# Designing an antibody Fv against TFB5

The target is TFB5, a subunit of the general transcription and DNA repair factor IIH, from the fungal family Didymosphaeriaceae.

Target sequence, possibly one domain of the protein: MVKAVPGVLVKCDPSIKALILNLDKEFGNQYVIEDLGDEEHLLVKNDRIQELKRRVQEEISKRIETKLDEDE

The site spans a strand carrying Val10 and Lys11, helical stretches around Pro14 to Ile20 and Ile49 to Ile64, and nearby loops.

Starting Fv: VH: DVKLVESGGGLVKLGGSLKLSCAASGFTFSDHSMSWVRQTPEKRLELVATILNFEDITYHPDTMKGRFTISRDNAKNTLYLQMSSLKSEDTALYYCARAQSSQITALDYWGQGTTLTVSS VL: DVVMTQTPLSLPVSLGDPASISCRSSQSLLHSNGNTDLHWYLQKPGQSPKLLIYKVSNRASGVPDKFSGSGSGTDFTLKISRVEAEDQGVYFCSQGFLVSITFGGGTKLEIK

Predicted complex (target, then binder):
């Protein structure tokens, strides 16, 4: 538990970074402290990173299943 | 120089279990997503699993779900594949592969592979 | 699933001649962000696959400029301007979507 909004520097692929930024907007900006402006880094709230992990996992699964089930 | 060395393959009976390892060197292991790709006796390539550099998020194709688990130990620079409920169609050469940092589906370095043979 | 179909399955080529390998996908590979994650690998006899081309047309490090990739949507081509003995092997295409990868069935290129 951290008294200020402590962050962890996250390195991730650009496609995963984009997905995280979209999730953050969708859920009221509760995950990302700062987009550092580079291609692969984000500063994420330390106490939210485990929930973010779960949502990223779910979103990847949903998008892959939607793509594979696409009949159109 | 980037090196990936798979180990742990062998002969296993139907329904058995086996854990593969991949020792990585020559790069910052924790910065890269990693994959296991197998080559069947018919020489087809199939993704077995992927693990991201972000929070060790994993992906297994539906045909592998529930039977195979990818994991990594960044302190040991080692990638793992735990396999269970093995079937004859799992007989293959298993490669450890590194993803490019800018494109996680482009596998820029592959190991030599380790062979799994599943017998009745 | 996305199906990747390569033609021809076998490609005999005279030394010094050009070669062309086709890869077709069952679905468009153009992503909403404008990227196309279509990659090519060469597996030489007795070796592991090696990345040749990524994202349709970008050569991997150390790959000679005689290799070129092109295409869009569902149709992609790998071209070799002058085939040499060391170019023999099996060429695989692959597509990516997020963390998912699907490979083509391969094209065996051999001299003669």
């Amino acid at each position: 538990m951290v008294k200020a909004v402590p962050g962890v520097l996250v390195k991730c692929d650009p496609s995963i970074k984009a997905l995280i930024l979209n999730l953050d907007k969708e859920f009221g900006n509760q995950y990302v402290i700062e987009d550092l402006g580079d291609e692969e880094h984000l500063l994420v709230k330390n106490d939210r990173i485990q929930e973010l992990k779960r949502r990223v996992q779910e979103e990847i699964s949903k998008r892959i299943e939607t793509k594979l089930d696409e009949d159109e | 120089d980037v090196k990936l060395v798979e180990s742990g393959g062998g002969l296993v009976k139907l329904g058995g279990s086996l854990k593969l390892s991949c020792a990585a060197s020559g790069f910052t292991f924790s910065d890269h997503s990693m994959s296991w790709v197998r080559q069947t006796p018919e020489k087809r390539l199939e993704l077995v699993a992927t693990i991201l550099n972000f929070e060790d998020i994993t992906y297994h194709p539906d045909t592998m779900k529930g039977r195979f688990t990818i994991s990594r130990d960044n302190a040991k620079n080692t990638l793992y594949l735990q396999m269970s409920s093995l079937k004859s169609e799992d007989t293959a050469l298993y490669y450890c592969a590194r993803a490019q940092s800018s494109q996680i589906t482009a596998l820029d370095y592959w190991g030599q592979g380790t062979t799994l043979t599943v017998s009745s | 699933d996305v199906v990747m179909t390569q033609t021809p399955l076998s490609l005999p080529v005279s030394l010094g001649d050009p070669a062309s390998i086709s890869c077709r996908s069952s679905q468009s590979l153009l992503h909403s962000n404008g990227n196309t994650d279509l990659h090519w690998y060469l597996q030489k006899p007795g070796q592991s696959p090696k990345l040749l081309i990524y994202k349709v047309s970008n050569r991997a490090s150390g790959v000679p400029d005689k290799f070129s990739g092109s295409g869009s949507g569902t149709d992609f081509t790998l071209k070799i301007s002058r085939v040499e003995a060391e170019d023999q092997g099996v060429y695989f295409c692959s597509q990516g979507f997020l963390v998912s990868i699907t490979f083509g069935g391969g094209t065996k290129l051999e001299i003669k």

Numbering is sequential along each chain, not a standard antibody scheme. All structures and binding outcomes here are computed rather than measured. Each variant is made from, and compared with, the template: the best design so far.

## Light-chain valine 99 to lysine

What happens when this CDR-L3 residue gains a charge?

Prediction: Binding is much weaker. Val99 rests against target Ile60, whereas the lysine variant has no reliable pose. A long, charged side chain probably suits this nonpolar spot poorly.

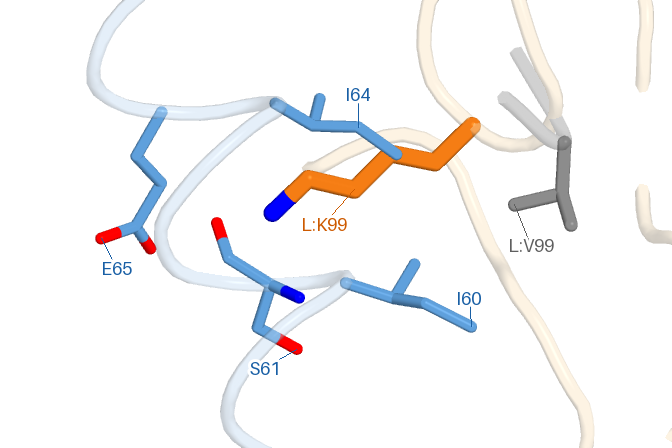
Light-chain valine 99 to lysine near target Ile60 and Ile64, with the old side chain gray, the new one orange and target residues blue. Throughout, dashed lines are the polar contacts of just the one model drawn; the text goes by what most predictions agree on, which may be fewer bonds.

## Heavy-chain phenylalanine 54 to leucine and glutamate 55 to isoleucine

How do two aliphatic replacements fare in CDR-H2?

Prediction: The variant is expected to bind far worse. Phe54 lies against target Val10, Ile20, Leu52 and Val56; leucine keeps only Val10. Glu55 meets target Ile49 and Lys53 and makes hydrogen bonds with Gln50 and Lys53, while isoleucine merely grazes Lys53. Either loss could be responsible.

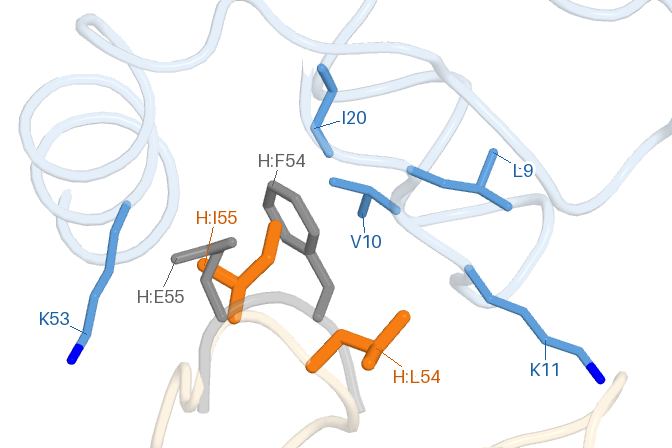
Heavy-chain phenylalanine 54 to leucine and glutamate 55 to isoleucine, near target Val10, Ile20 and Lys53.

## Heavy-chain tyrosine 59 to leucine and serine 102 to threonine

What follows from changing CDR-H2 and CDR-H3 together?

Prediction: Binding falls sharply, with no dependable pose. In the template, Tyr59 leans on target Ile64, and Ser102 only skims Pro14 and Glu40. Losing the ring is a plausible cause, though the mutations are not separated.

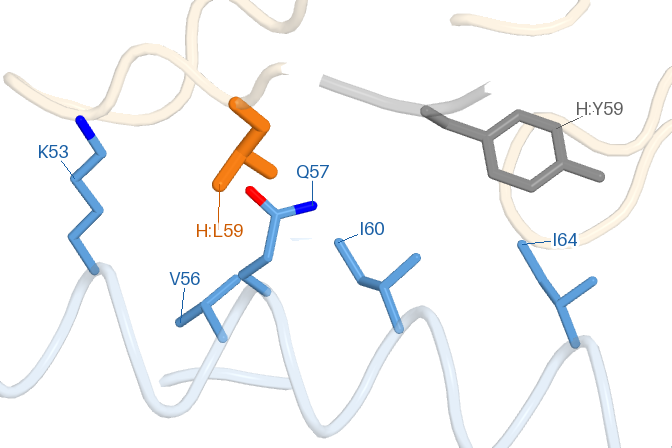
Heavy-chain tyrosine 59 to leucine, near target Ile60 and Ile64.

## Heavy-chain phenylalanine 54 to aspartate

Can a small acid replace the ring?

Prediction: This variant binds far worse in the model and finds no convincing pose. Aspartate would bring a charge, costly to strip of water, into the hydrophobic patch around target Val10, Ile20, Leu52 and Val56.

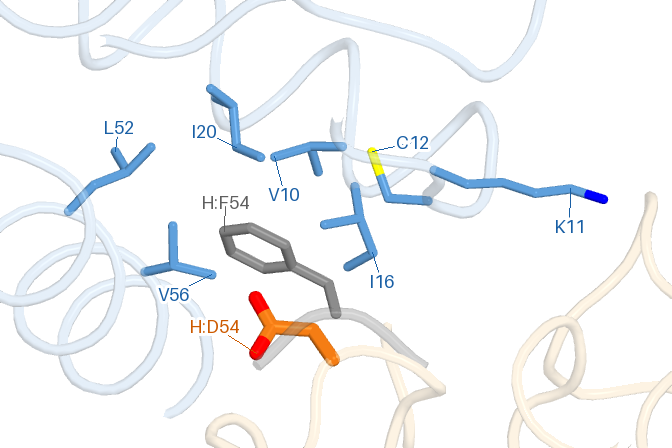
Heavy-chain phenylalanine 54 to aspartate, near target Val10, Ile20, Leu52 and Val56.

## Heavy-chain tyrosine 59 to alanine

What does trimming this side chain to a methyl group do?

Prediction: Binding becomes much weaker. The contact with target Ile64 disappears, and alanine holds no steady contact of its own. Heavy-chain Phe54 picks up target Ile49, evidently without compensating. This single mutation suggests that the tyrosine side chain matters.

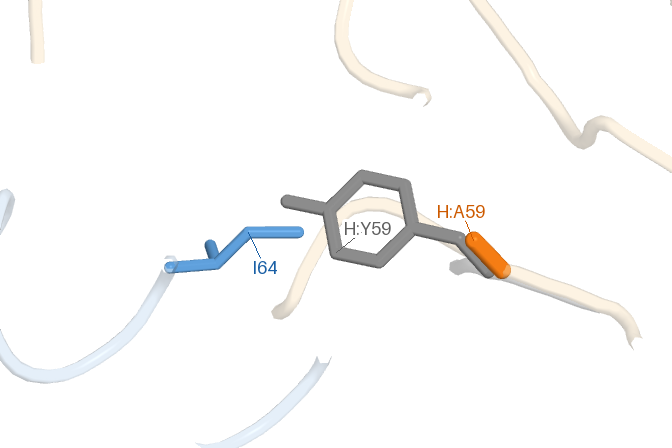
Heavy-chain tyrosine 59 to alanine, beside target Ile64.

## Heavy-chain tyrosine 59 to arginine and isoleucine 104 to valine

How does a long, basic residue combine with a shorter hydrophobic one?

Prediction: The pair binds far worse in the model. Arg59 still reaches target Ile64, and heavy-chain Phe54 gains Ile49. In CDR-H3, Ile104 touches target Asp13 and Ile16; valine keeps Asp13, adding a backbone hydrogen bond, but loses Ile16. Poorer nonpolar packing at either position may be the cause.

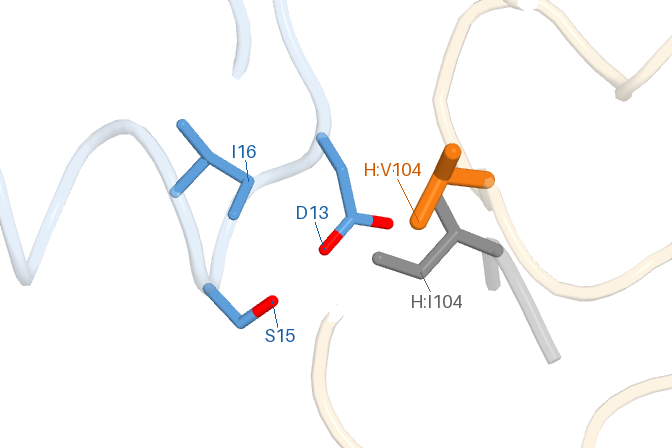
Heavy-chain isoleucine 104 to valine, near target Asp13 and Ile16.

## Light-chain leucine 98 to phenylalanine

What does an aromatic ring do here in CDR-L3?

Prediction: Binding is weaker. Leucine contacts target Ile60 and Arg63; phenylalanine trades Ile60 for Ser15, and neighboring light-chain Phe97 loses Arg63. The rigid ring seems to fit less well, exchanging a hydrophobic partner for a polar one.

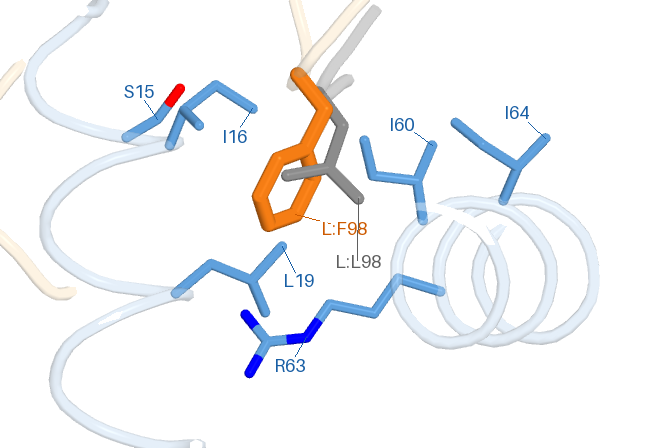
Light-chain leucine 98 to phenylalanine, near target Ser15, Ile60 and Arg63.

## Heavy-chain phenylalanine 54 to glutamine and light-chain serine 100 to threonine

How does this pair of neutral, polar replacements behave?

Prediction: Binding drops steeply, and the pose is uncertain. Light-chain Ser100 only brushes target Ile64 in the template, so the likelier cause is an amide replacing Phe54 in the hydrophobic patch. The pair cannot establish that.

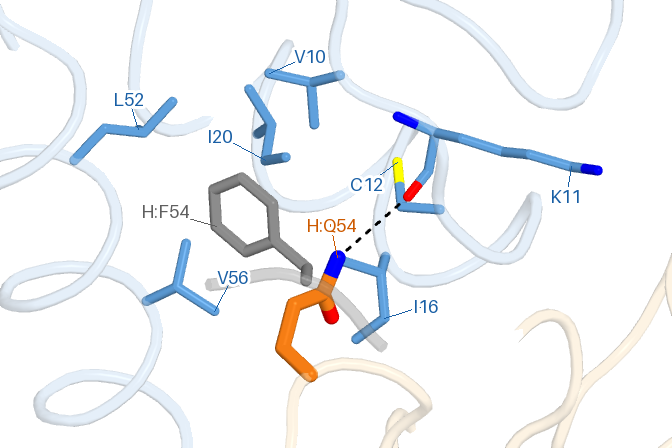
Heavy-chain phenylalanine 54 to glutamine, near target Val10, Ile20, Leu52 and Val56.

## Heavy-chain isoleucine 57 to asparagine and isoleucine 104 to histidine

What happens when two isoleucines become polar?

Prediction: The variant is expected to bind much worse and has no trustworthy pose. Ile57 in CDR-H2 lies along target Lys53, Val56 and Gln57, while Ile104 covers Asp13 and Ile16. Either replacement could spoil hydrophobic packing.

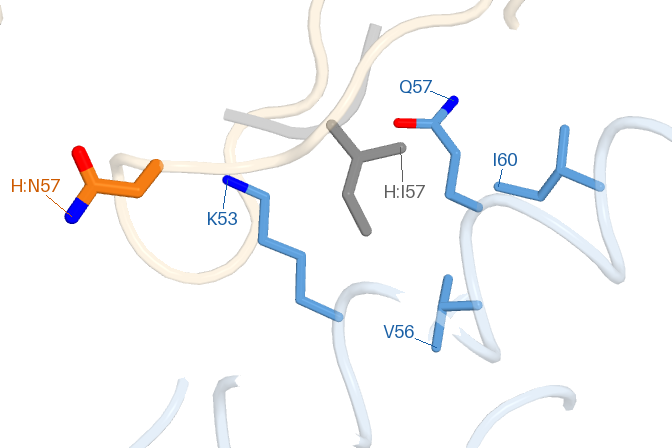
Heavy-chain isoleucine 57 to asparagine, near target Lys53, Val56 and Gln57.

## Heavy-chain leucine 52 to methionine and asparagine 53 to alanine

How do these adjacent CDR-H2 mutations affect the complex?

Prediction: Binding is far weaker, without a settled pose. The template's Leu52 sits on target Ile16, and its Asn53 lightly touches Lys11, Cys12 and Asp13. These modest contacts do not explain so large a drop, though the loop's shape may change.

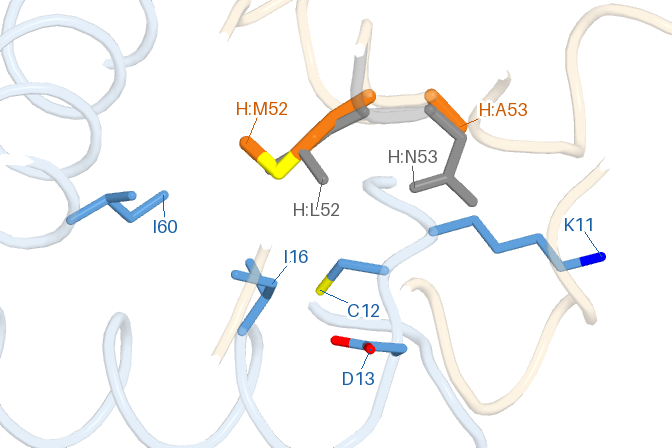
Heavy-chain leucine 52 to methionine and asparagine 53 to alanine, near target Lys11, Cys12, Asp13 and Ile16.

## Heavy-chain serine 102 to arginine and light-chain phenylalanine 97 to leucine

What comes of enlarging one side chain and shrinking another?

Prediction: The modelled variant binds far worse, and no reliable pose emerges. Phe97 spans target Arg63, Ile64 and Lys67, a surface leucine may cover less well. Arginine could also crowd the spot near target Pro14, where serine makes little contact.

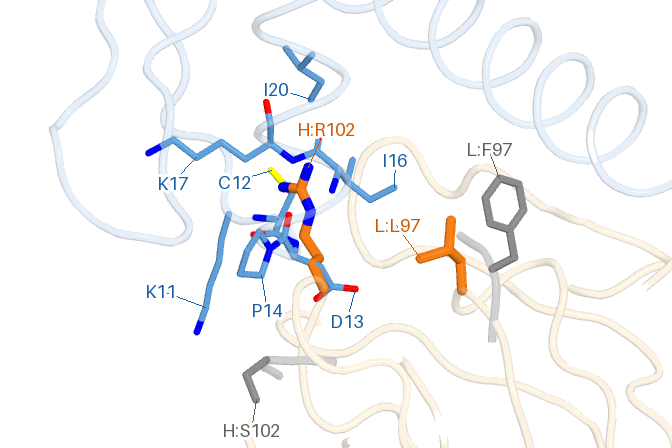
Heavy-chain serine 102 to arginine and light-chain phenylalanine 97 to leucine, with target Asp13, Pro14 and Ile16 among the residues drawn.

## Heavy-chain threonine 58 to glutamine and light-chain glutamine 27 to glutamate

What is the effect of these polar swaps in CDR-H2 and CDR-L1?

Prediction: Binding is stronger, and this variant becomes the template. Thr58 has a backbone hydrogen bond with target Gln57, but glutamine makes no lasting contact. Gln27 grazes target Lys67 and Glu70; glutamate grazes only Lys67. Heavy-chain Phe54 gains target Ile16. Attraction to Lys67 or better seating of the ring may help, but the contacts give no clear explanation, and neither mutation can be credited alone.

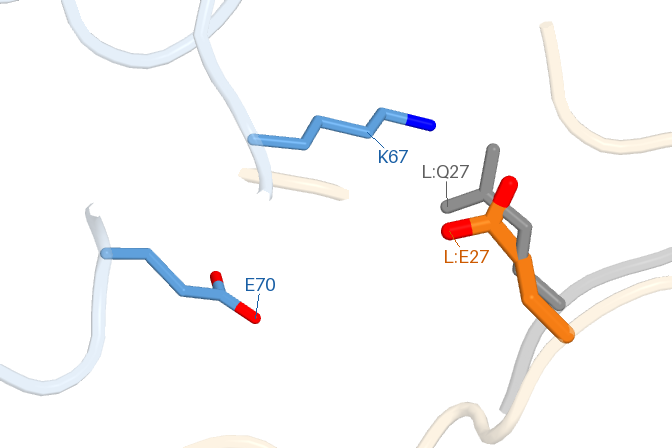
Light-chain glutamine 27 to glutamate, near target Lys67 and Glu70.

## Heavy-chain phenylalanine 54 to isoleucine

Can a branched hydrophobic residue take this position?

Prediction: Binding weakens greatly, leaving no credible pose. In the current template, Phe54 reaches target Val10, Cys12, Ile16, Ile20, Ile49, Leu52 and Val56. Being nonpolar is apparently not enough; the ring's size and shape seem to count.

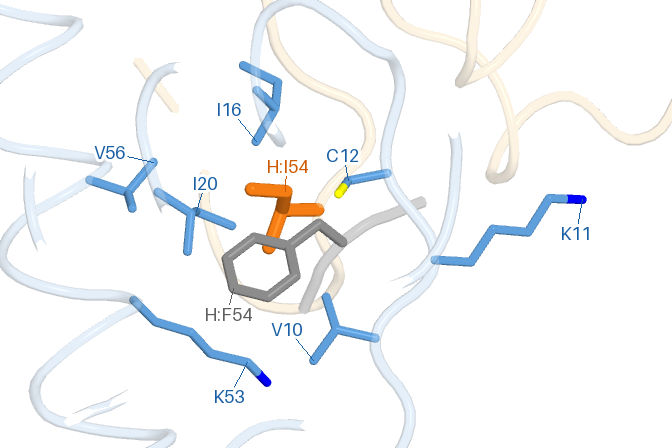
Heavy-chain phenylalanine 54 to isoleucine, near target Val10, Ile16, Ile20 and Val56.

## Heavy-chain phenylalanine 54 to arginine

How does a large, positive side chain compare?

Prediction: The variant is expected to bind much worse, with its pose unresolved. Arginine has reach, but it would probably bury a charge among the same nonpolar target residues.

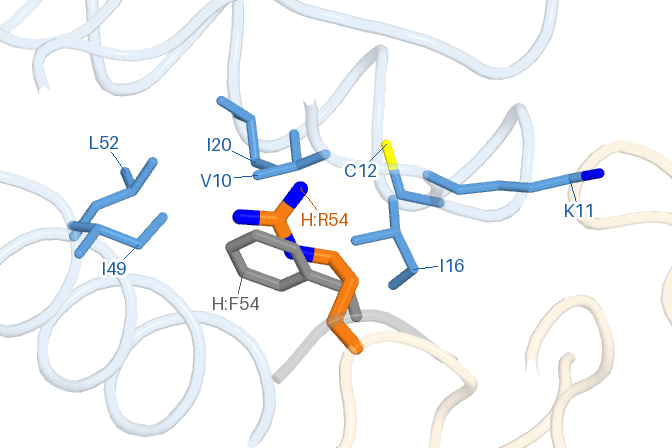
Heavy-chain phenylalanine 54 to arginine, near target Val10, Ile20, Ile49 and Leu52.

## Heavy-chain isoleucine 104 to leucine

What does moving the side chain's branch point do?

Prediction: This variant binds better in the model and becomes the template. Leucine keeps both target Asp13 and Ile16, and light-chain Val99 gains target Ile64. A subtly better fit at the same size may let the interface settle more closely.

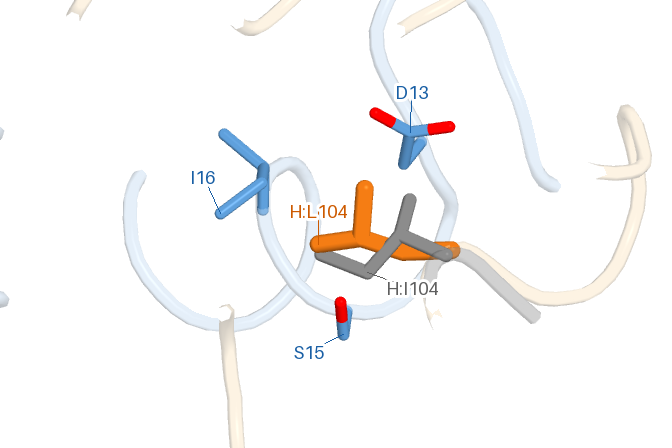
Heavy-chain isoleucine 104 to leucine, near target Asp13 and Ile16.

## The resulting design

The best design carries heavy-chain threonine 58 to glutamine and isoleucine 104 to leucine, plus light-chain glutamine 27 to glutamate. It is predicted to bind far better than the starting Fv, with a confidently modelled interface.

Final Fv: VH: DVKLVESGGGLVKLGGSLKLSCAASGFTFSDHSMSWVRQTPEKRLELVATILNFEDIQYHPDTMKGRFTISRDNAKNTLYLQMSSLKSEDTALYYCARAQSSQLTALDYWGQGTTLTVSS VL: DVVMTQTPLSLPVSLGDPASISCRSSESLLHSNGNTDLHWYLQKPGQSPKLLIYKVSNRASGVPDKFSGSGSGTDFTLKISRVEAEDQGVYFCSQGFLVSITFGGGTKLEIK

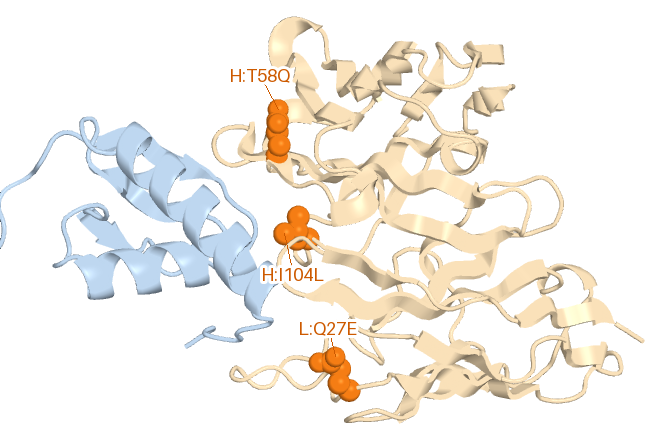
The whole final complex, with the target pale blue, the binder pale orange and side chains that differ from the start as orange spheres.

## What this target wants from a binder

The predictions favor phenylalanine at heavy-chain 54, against the hydrophobic patch around target Val10, Ile16, Ile20, Leu52 and Val56. They also favor heavy-chain Tyr59 on target Ile64, and leucine at heavy-chain 104 over target Asp13 and Ile16. Light-chain Leu98 and Val99 supply aliphatic packing around target Ile60.

Heavy-chain Leu52, Glu55 and Ile57 and light-chain Phe97 look worth keeping, though each is changed only in a pair. Heavy-chain Asp31, never varied, forms a salt bridge with target Lys11. Heavy-chain Gln58 and light-chain Glu27 are favored together.

The predictions argue against charged or smaller side chains at heavy-chain 54, removing the ring at heavy-chain 59, phenylalanine at light-chain 98 and lysine at light-chain 99.